Substitutions in a minibinder against a DUF982 domain-containing protein

The target is a DUF982 domain-containing protein from Hyphomicrobiales.

Target sequence: MNDRTFDRPVLVKNGQFLIEEIGCLADAFEFLEEWPKNRRGPIYDTAFRACQRAHDGHIPLSVARDAFAGFARSAKVLEDVSAAMPWMAGNTGRATA

Starting minibinder sequence: PSKAELEAYIEIAEELKANVPKADDLKAFLPFLEGQFEAVVGKAPPIIKKTEKIFDSLSRKQQIKAVQALFQLFIDVTKKLLANH

The two are predicted to dock like this:
């Protein structure tokens, strides 16, 4: 089984009307690398590093997922519905905008 | 959370606490901390929302201190859970 897959995906807003599912470390890295460089502060840096450390096996994947979700929340791109209703997160891939 | 998870949450919180003064957007730490508290203890403490209500009225120096105090609260709570694990 893939160690890089999150137990619970993180739903993020991508643009005004799109919602993306971040289901694994690869998805998280892609989102972070697309994030504007002039908006990368300490929260971004810490989330990126947490994902790197989880990828390298140094911290649990769940902690990296939560650091990424915390970044997304701080950046006002986290979609809260899936965090409150995990069964909806499993039904993913469709924009709700 | 597992012992390894608690240790990692502490490490992340200590790193961010030290880097708070470098941030351009100090208010962004409040929703981050809410998420971390929810992950570790299941609920964000009410003090975070209370801090948010008055945050814009604080000087930058006061904002840094307030955010760092909230990170320390998270670290202390998480260390207590770790000690009882």

All structures and outcomes here are predicted by a model, and none has been measured in an experiment.

1. What does A23Y do, putting a large aromatic ring into a binder loop? Result: Predicted binding is greatly reduced. Binder Ala23 rests against target Pro42, whereas with tyrosine the model cannot place the binder with confidence. A likely reading is that the loop lies too close to the target to accommodate the ring.

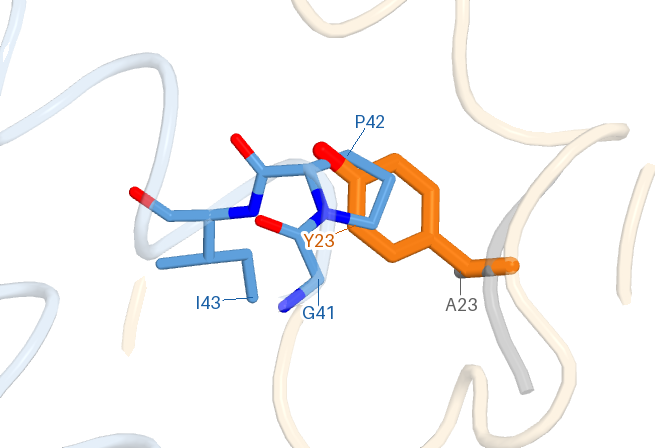
A23Y laid onto the starting design's pose near target Gly41, Pro42 and Ile43, with the old side chain gray, the new one orange and target residues blue. These views use one predicted model apiece and draw its polar contacts as dashes; the text goes by what most predictions agree on, which may be fewer bonds.

2. What about A23S, which adds a hydroxyl at the same position? Result: Predicted affinity increases. Serine lies against target Pro42 just as alanine does, so the contacts do not explain the gain. A small polar side chain may suit a partly exposed loop while still fitting beside the proline. This variant becomes the incumbent.

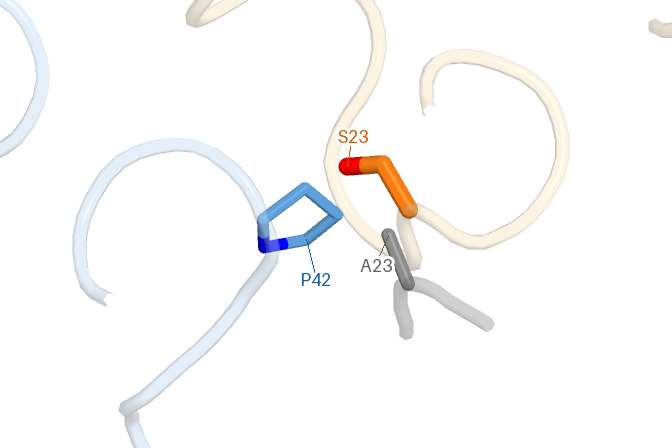
A23S beside target Pro42.

3. How does Q62E fare, turning an amide into an acid in the binder's fourth helix? Result: Predicted binding is improved. Neither glutamine nor glutamate makes lasting contact with the target here, although binder Gln36 gains a hydrogen bond to the backbone of target Asp66. The benefit is presumably indirect, perhaps through the binder's charge or a small shift in its helices. Q62E joins A23S in the incumbent.

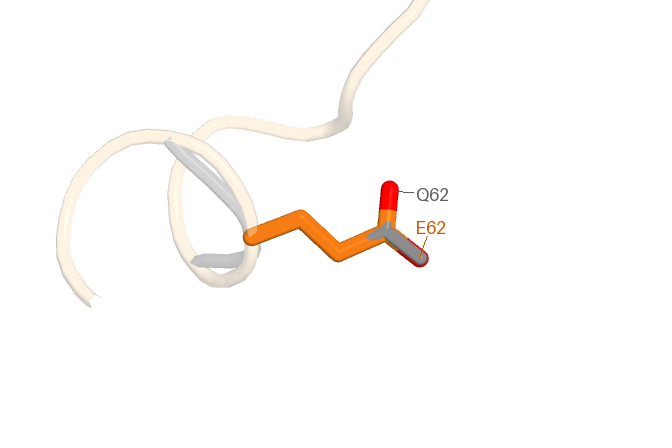
Q62E, with no target residue near enough to be drawn.

4. What follows from E5I, which trades an acid for a branched hydrophobe early in the first helix? Result: Predicted affinity decreases sharply. Binder Glu5 lies against target Pro60 and Val63 and hydrogen-bonds to Ser62. With isoleucine, no reliable binding arrangement emerges. The variant both removes a polar group and adds bulk near the backbone, and this comparison alone cannot separate those effects.

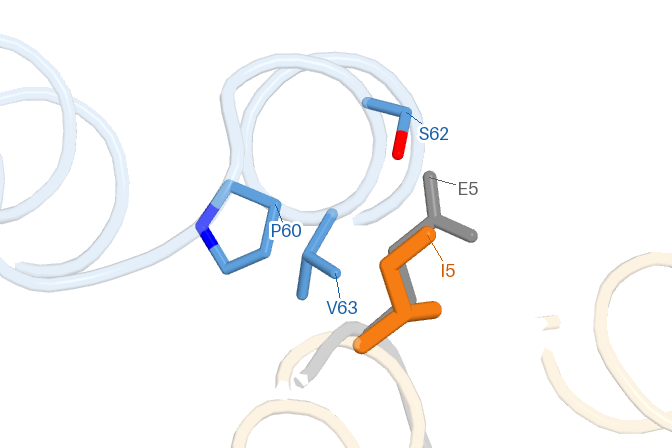
E5I with target Pro60, Ser62 and Val63.

5. How does the first helix respond to A8P? Result: There is a large drop in predicted binding. Proline touches target Ile59 and Val63 as alanine does, while binder Glu34 loses its salt bridge with target Arg73. Proline lacks the backbone hydrogen that helical bonding requires, so it may distort this helix and shift how the whole binder sits.

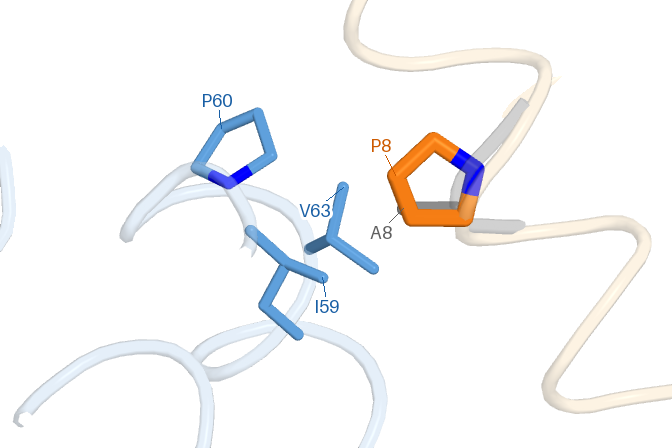
A8P with target Ile59, Pro60 and Val63.

6. What happens with L16F, exchanging an aliphatic side chain for an aromatic one further along that helix? Result: Predicted binding is much reduced. Binder Leu16 nestles against target Pro42, Ile43 and Thr46, but the phenylalanine variant cannot be docked with any certainty. Both residues are hydrophobic, so shape is the likely issue: a broad, rigid ring may not fit where leucine does.

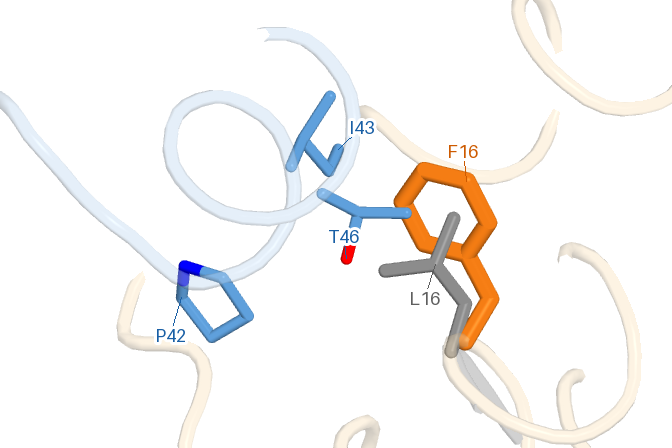
L16F with target Pro42, Ile43 and Thr46.

7. What is the effect of L73M, in the binder's fourth helix? Result: Predicted affinity increases. Neither leucine nor methionine maintains contact with the target, and the salt bridge from binder Glu34 to target Arg73 is lost, so the interface offers no explanation. Flexible methionine might settle the binder's own packing. The loss of that bridge here also suggests that it does not account for the A8P outcome. The incumbent now carries A23S+Q62E+L73M.

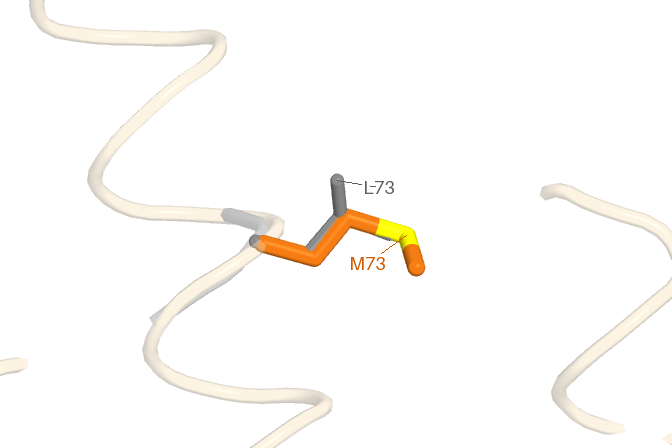
L73M, with no target residue within drawing distance.

8. What does Y9K bring, placing a positive charge in the first helix? Result: Predicted binding is essentially unchanged. Binder Tyr9 lies against target Val63 and Asp66 and hydrogen-bonds to the aspartate. Lysine keeps the packing and forms a salt bridge with Asp66, while binder Glu15 loses its hydrogen bond to target Thr46. Each residue offers a nonpolar stretch ending in a partner for the acid, which may be why they are interchangeable. The incumbent keeps tyrosine.

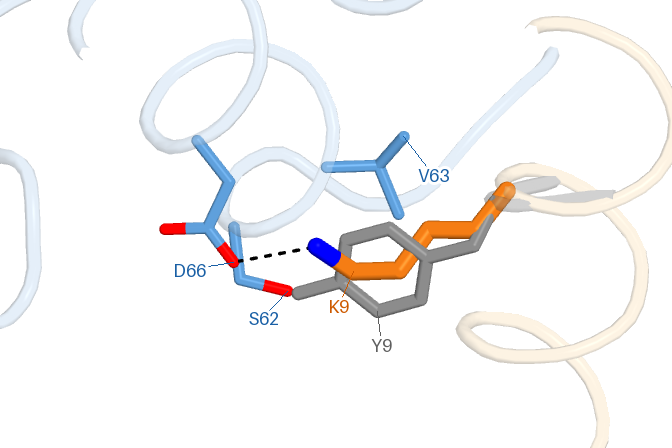
Y9K with target Ser62, Val63 and Asp66.

9. What if E11A trims a first-helix acid back to a methyl group? Result: Predicted affinity stays about level. The salt bridge between binder Glu11 and target Arg53 disappears, and alanine makes no persistent contact in its place. Binder Glu15, one helical turn away, now pairs with Arg53 and plausibly compensates. The substitution is not kept.

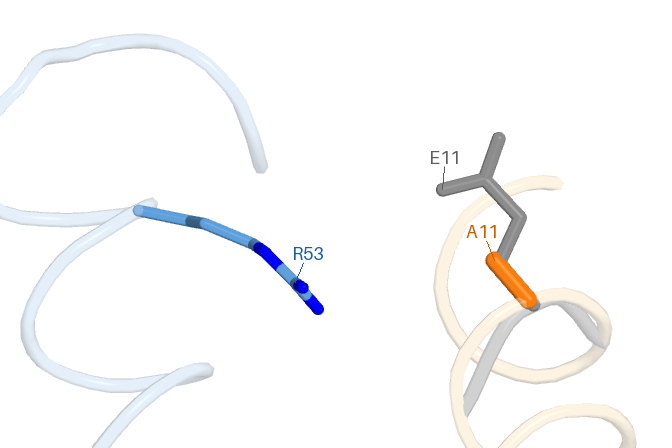
E11A beside target Arg53.

10. And the same trimming at position 5, E5A? Result: Predicted binding is about the same. Alanine only grazes target Pro60 and Val63 and cannot hydrogen-bond to Ser62, while binder Ala4 comes to rest on Pro60. The hydrogen bond therefore looks dispensable, and isoleucine's trouble more likely comes from its shape or hydrophobic bulk. The incumbent retains Glu5.

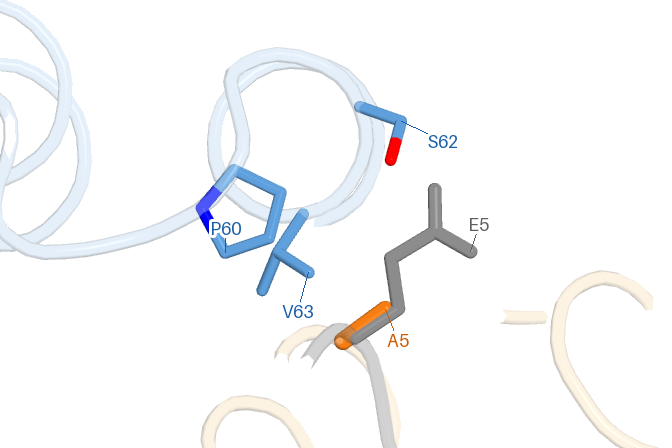
E5A with target Pro60, Ser62 and Val63.

11. How does I12W fare, bringing the largest side chain into the middle of the first helix? Result: Predicted affinity decreases steeply. Binder Ile12 lightly brushes target Thr46, Ala50, Val63 and Ala67, whereas tryptophan packs against Thr46 alone. Binder Ala4 gains contact with target Pro60, but binder Glu15 loses its hydrogen bond to Thr46 and Leu16 parts from target Ile43. The ring seems to lever the helix out of position, so light contact need not mean spare room.

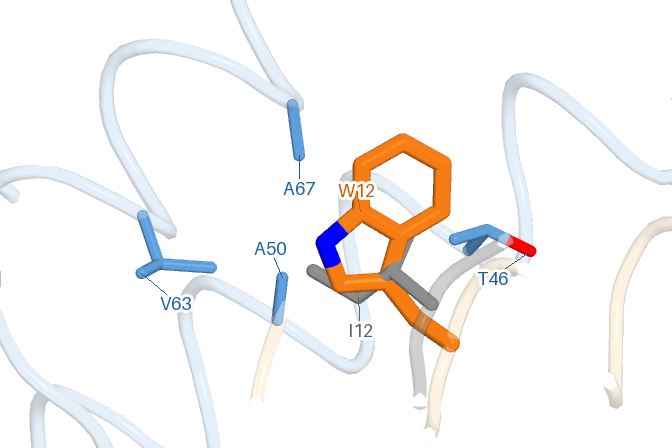
I12W with target Thr46, Ala50, Val63 and Ala67.

12. What does reversing a charge in the second helix with E34R do? Result: Predicted binding is largely unchanged. In the incumbent, binder Glu34 only skims target Arg73. The new arginine has no stable contact with the target, and binder Ala39 loses its packing against target Asp66. A long, exposed side chain can presumably turn away from a like charge at little cost. The incumbent stands.

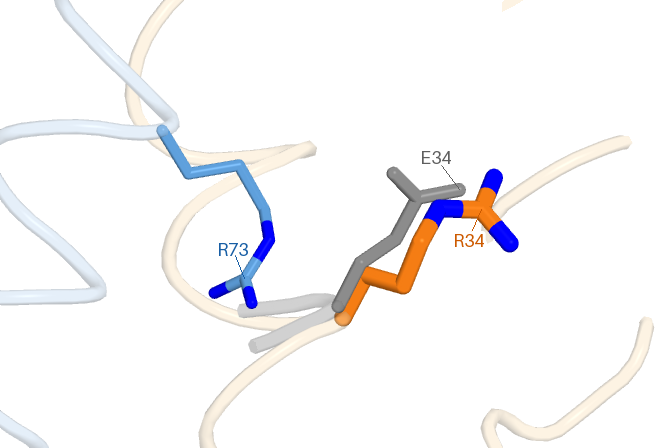
E34R near target Arg73.

13. What comes of P31Q, replacing a proline in the second helix? Result: Predicted affinity holds roughly steady. Glutamine preserves proline's packing against target Arg73 and Ser74 and adds a backbone hydrogen bond with Arg73. Binder Glu34 regains its salt bridge to that arginine, but binder Leu16 loses touch with target Pro42. These changes may offset each other, and proline stays.

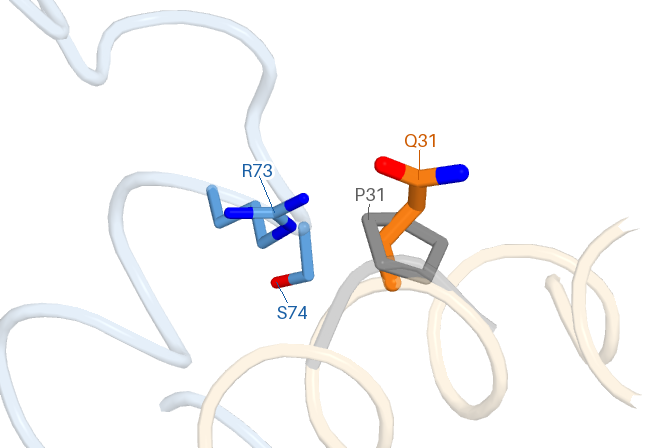
P31Q with target Arg73 and Ser74.

14. What about E34V, which makes position 34 small and nonpolar? Result: Again there is no clear change in predicted binding. Valine, like the glutamate it replaces, makes only glancing contact with target Arg73. Since acidic, basic and hydrophobic residues perform alike, this position appears to contribute little. The variant is not carried forward.

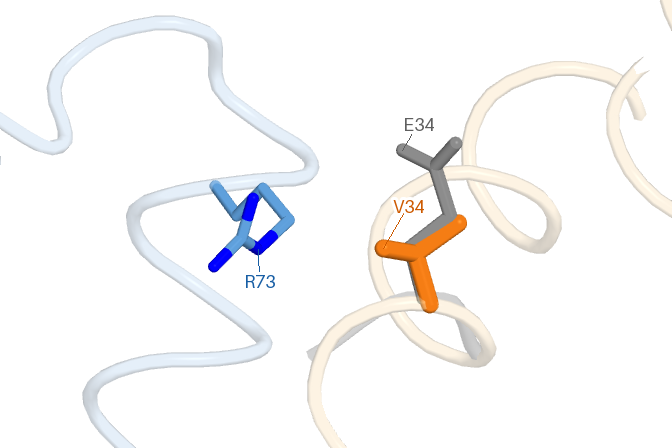
E34V near target Arg73.

15. How does the loop take S23L, swapping its serine for a hydrophobe? Result: Predicted binding is reduced. Leucine keeps serine's contact with target Pro42 and also reaches Ile43, but binder Leu16 loses its own contact with Pro42. The larger residue may gain its place by displacing a neighbor. That reading fits the series: small alanine and serine do best, leucine is worse, and tyrosine brings a large loss.

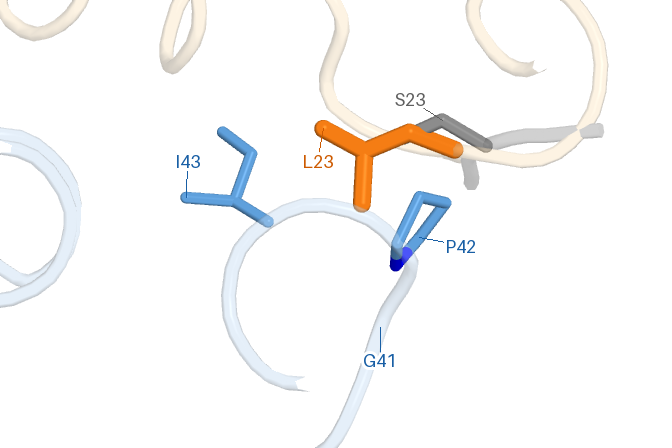
S23L with target Gly41, Pro42 and Ile43.

16. What does E11M do, offering a long but uncharged side chain? Result: Predicted affinity is about unchanged. Methionine lies along target Arg53 in place of glutamate's salt bridge. Binder Glu15 again takes up the pairing with Arg53, this time losing its hydrogen bond to target Thr46. As with alanine, the neighboring acid seems able to cover for position 11. The incumbent keeps Glu11.

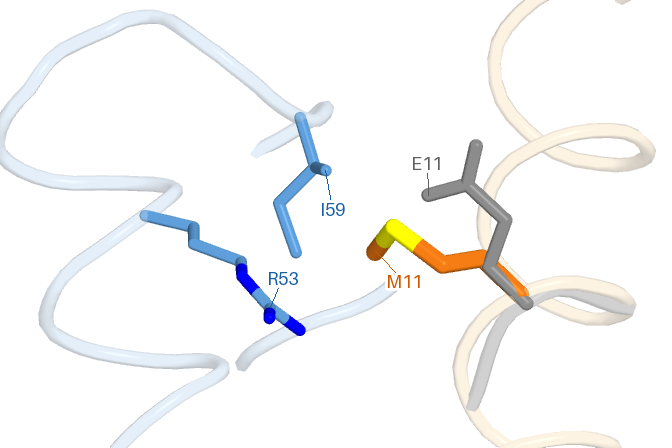
E11M with target Arg53 and Ile59.

17. What happens when E15D shortens that neighboring acid by one carbon? Result: Predicted binding shows little difference. Binder Glu15 hydrogen-bonds to target Thr46 and forms a salt bridge with Arg49, whereas aspartate, apparently too short for either, just brushes Thr46. These polar links may be worth little because water competes for them, or the retained negative charge may suffice near the arginines. Glutamate remains.

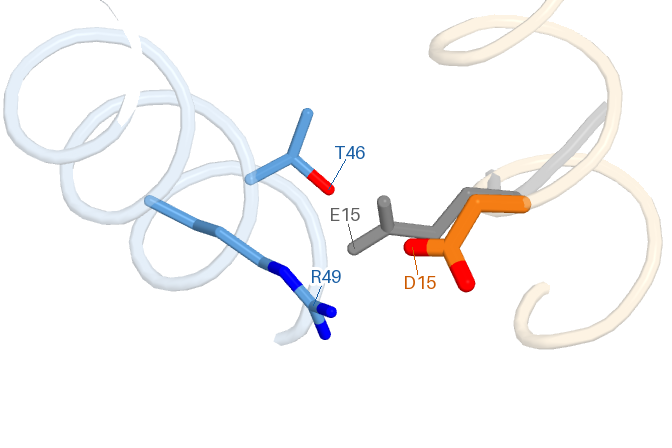
E15D with target Thr46 and Arg49.

18. How does E5L fare, with a side chain that branches one carbon further out than isoleucine's? Result: Predicted affinity decreases greatly. Leucine still packs against target Pro60 but gives up glutamate's contact with Val63 and its hydrogen bond to Ser62, while binder Glu15 gains packing against target Arg49. Because alanine is tolerated, the missing hydrogen bond is an unlikely sole cause. Bulky hydrophobes, wherever they branch, seem to seat this end of the helix poorly.

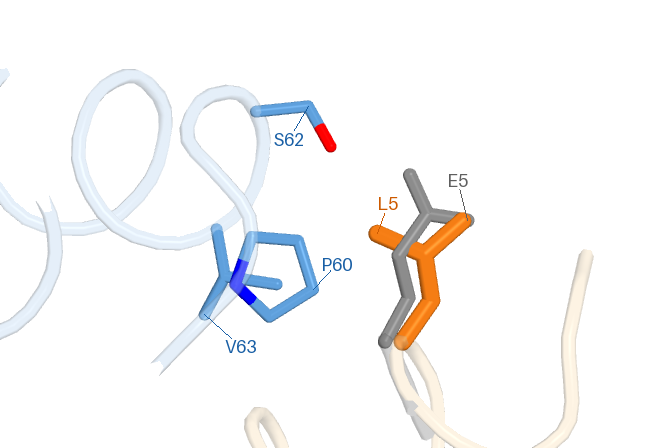
E5L with target Pro60, Ser62 and Val63.

19. What does A39V do, enlarging a small residue in the second helix? Result: Predicted binding is effectively unchanged. Valine rests against target Asp66 as alanine does. There seems to be room for the extra methyl groups, but an acidic neighbor probably offers them little reward. The incumbent keeps alanine.

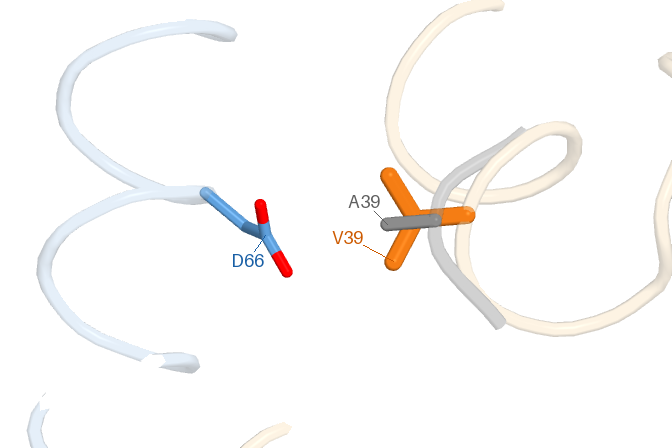
A39V beside target Asp66.

The best design overall is A23S+Q62E+L73M. Its predicted binding is greatly improved over the start, and its interface is modelled with confidence. Of its substituted residues, only Ser23 touches the target.

Final minibinder sequence: PSKAELEAYIEIAEELKANVPKSDDLKAFLPFLEGQFEAVVGKAPPIIKKTEKIFDSLSRKEQIKAVQALFQMFIDVTKKLLANH

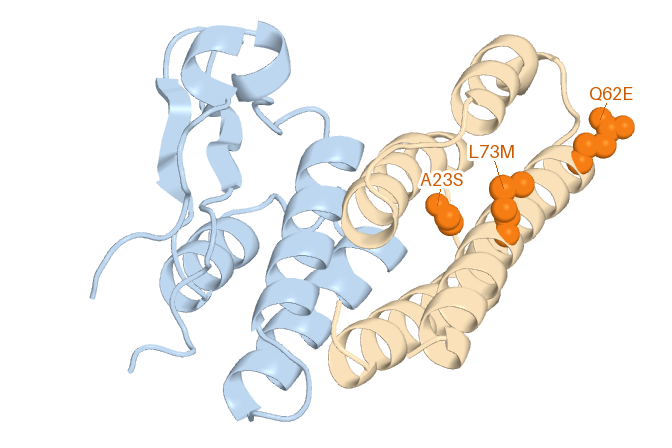
The whole final complex, with the target pale blue, the binder pale orange and the side chains that differ from the start as orange spheres.

What does this target want from a binder? The predictions favor a close, uncrowded fit along the binder's first helix and the loop after it. Against target Pro42, Ile43 and Thr46, they favor leucine at binder position 16, with a small residue, preferably serine, at 23 beside Pro42. They favor keeping isoleucine at 12, alanine at 8 against target Ile59 and Val63, and glutamate or alanine at 5 near target Pro60. Binder Phe29 and Phe32 add aromatic packing on target Ile43, with Phe32 also covering Ala67 and Gly70, and binder Glu38 pairs with target Arg73, though none of these is varied.

The polar contacts are more forgiving in the predictions. Binder position 9 takes tyrosine or lysine opposite target Asp66. The acids at binder positions 11 and 15, facing target Arg53 and Arg49, can be altered one at a time, and positions 31, 34 and 39 accept the alternatives tried. Away from the interface, binder Glu62 and Met73 are favored for reasons the contacts leave open. What the predictions argue against is isoleucine or leucine at binder position 5, proline at 8, a large ring at 12 or 16, and bulk at 23.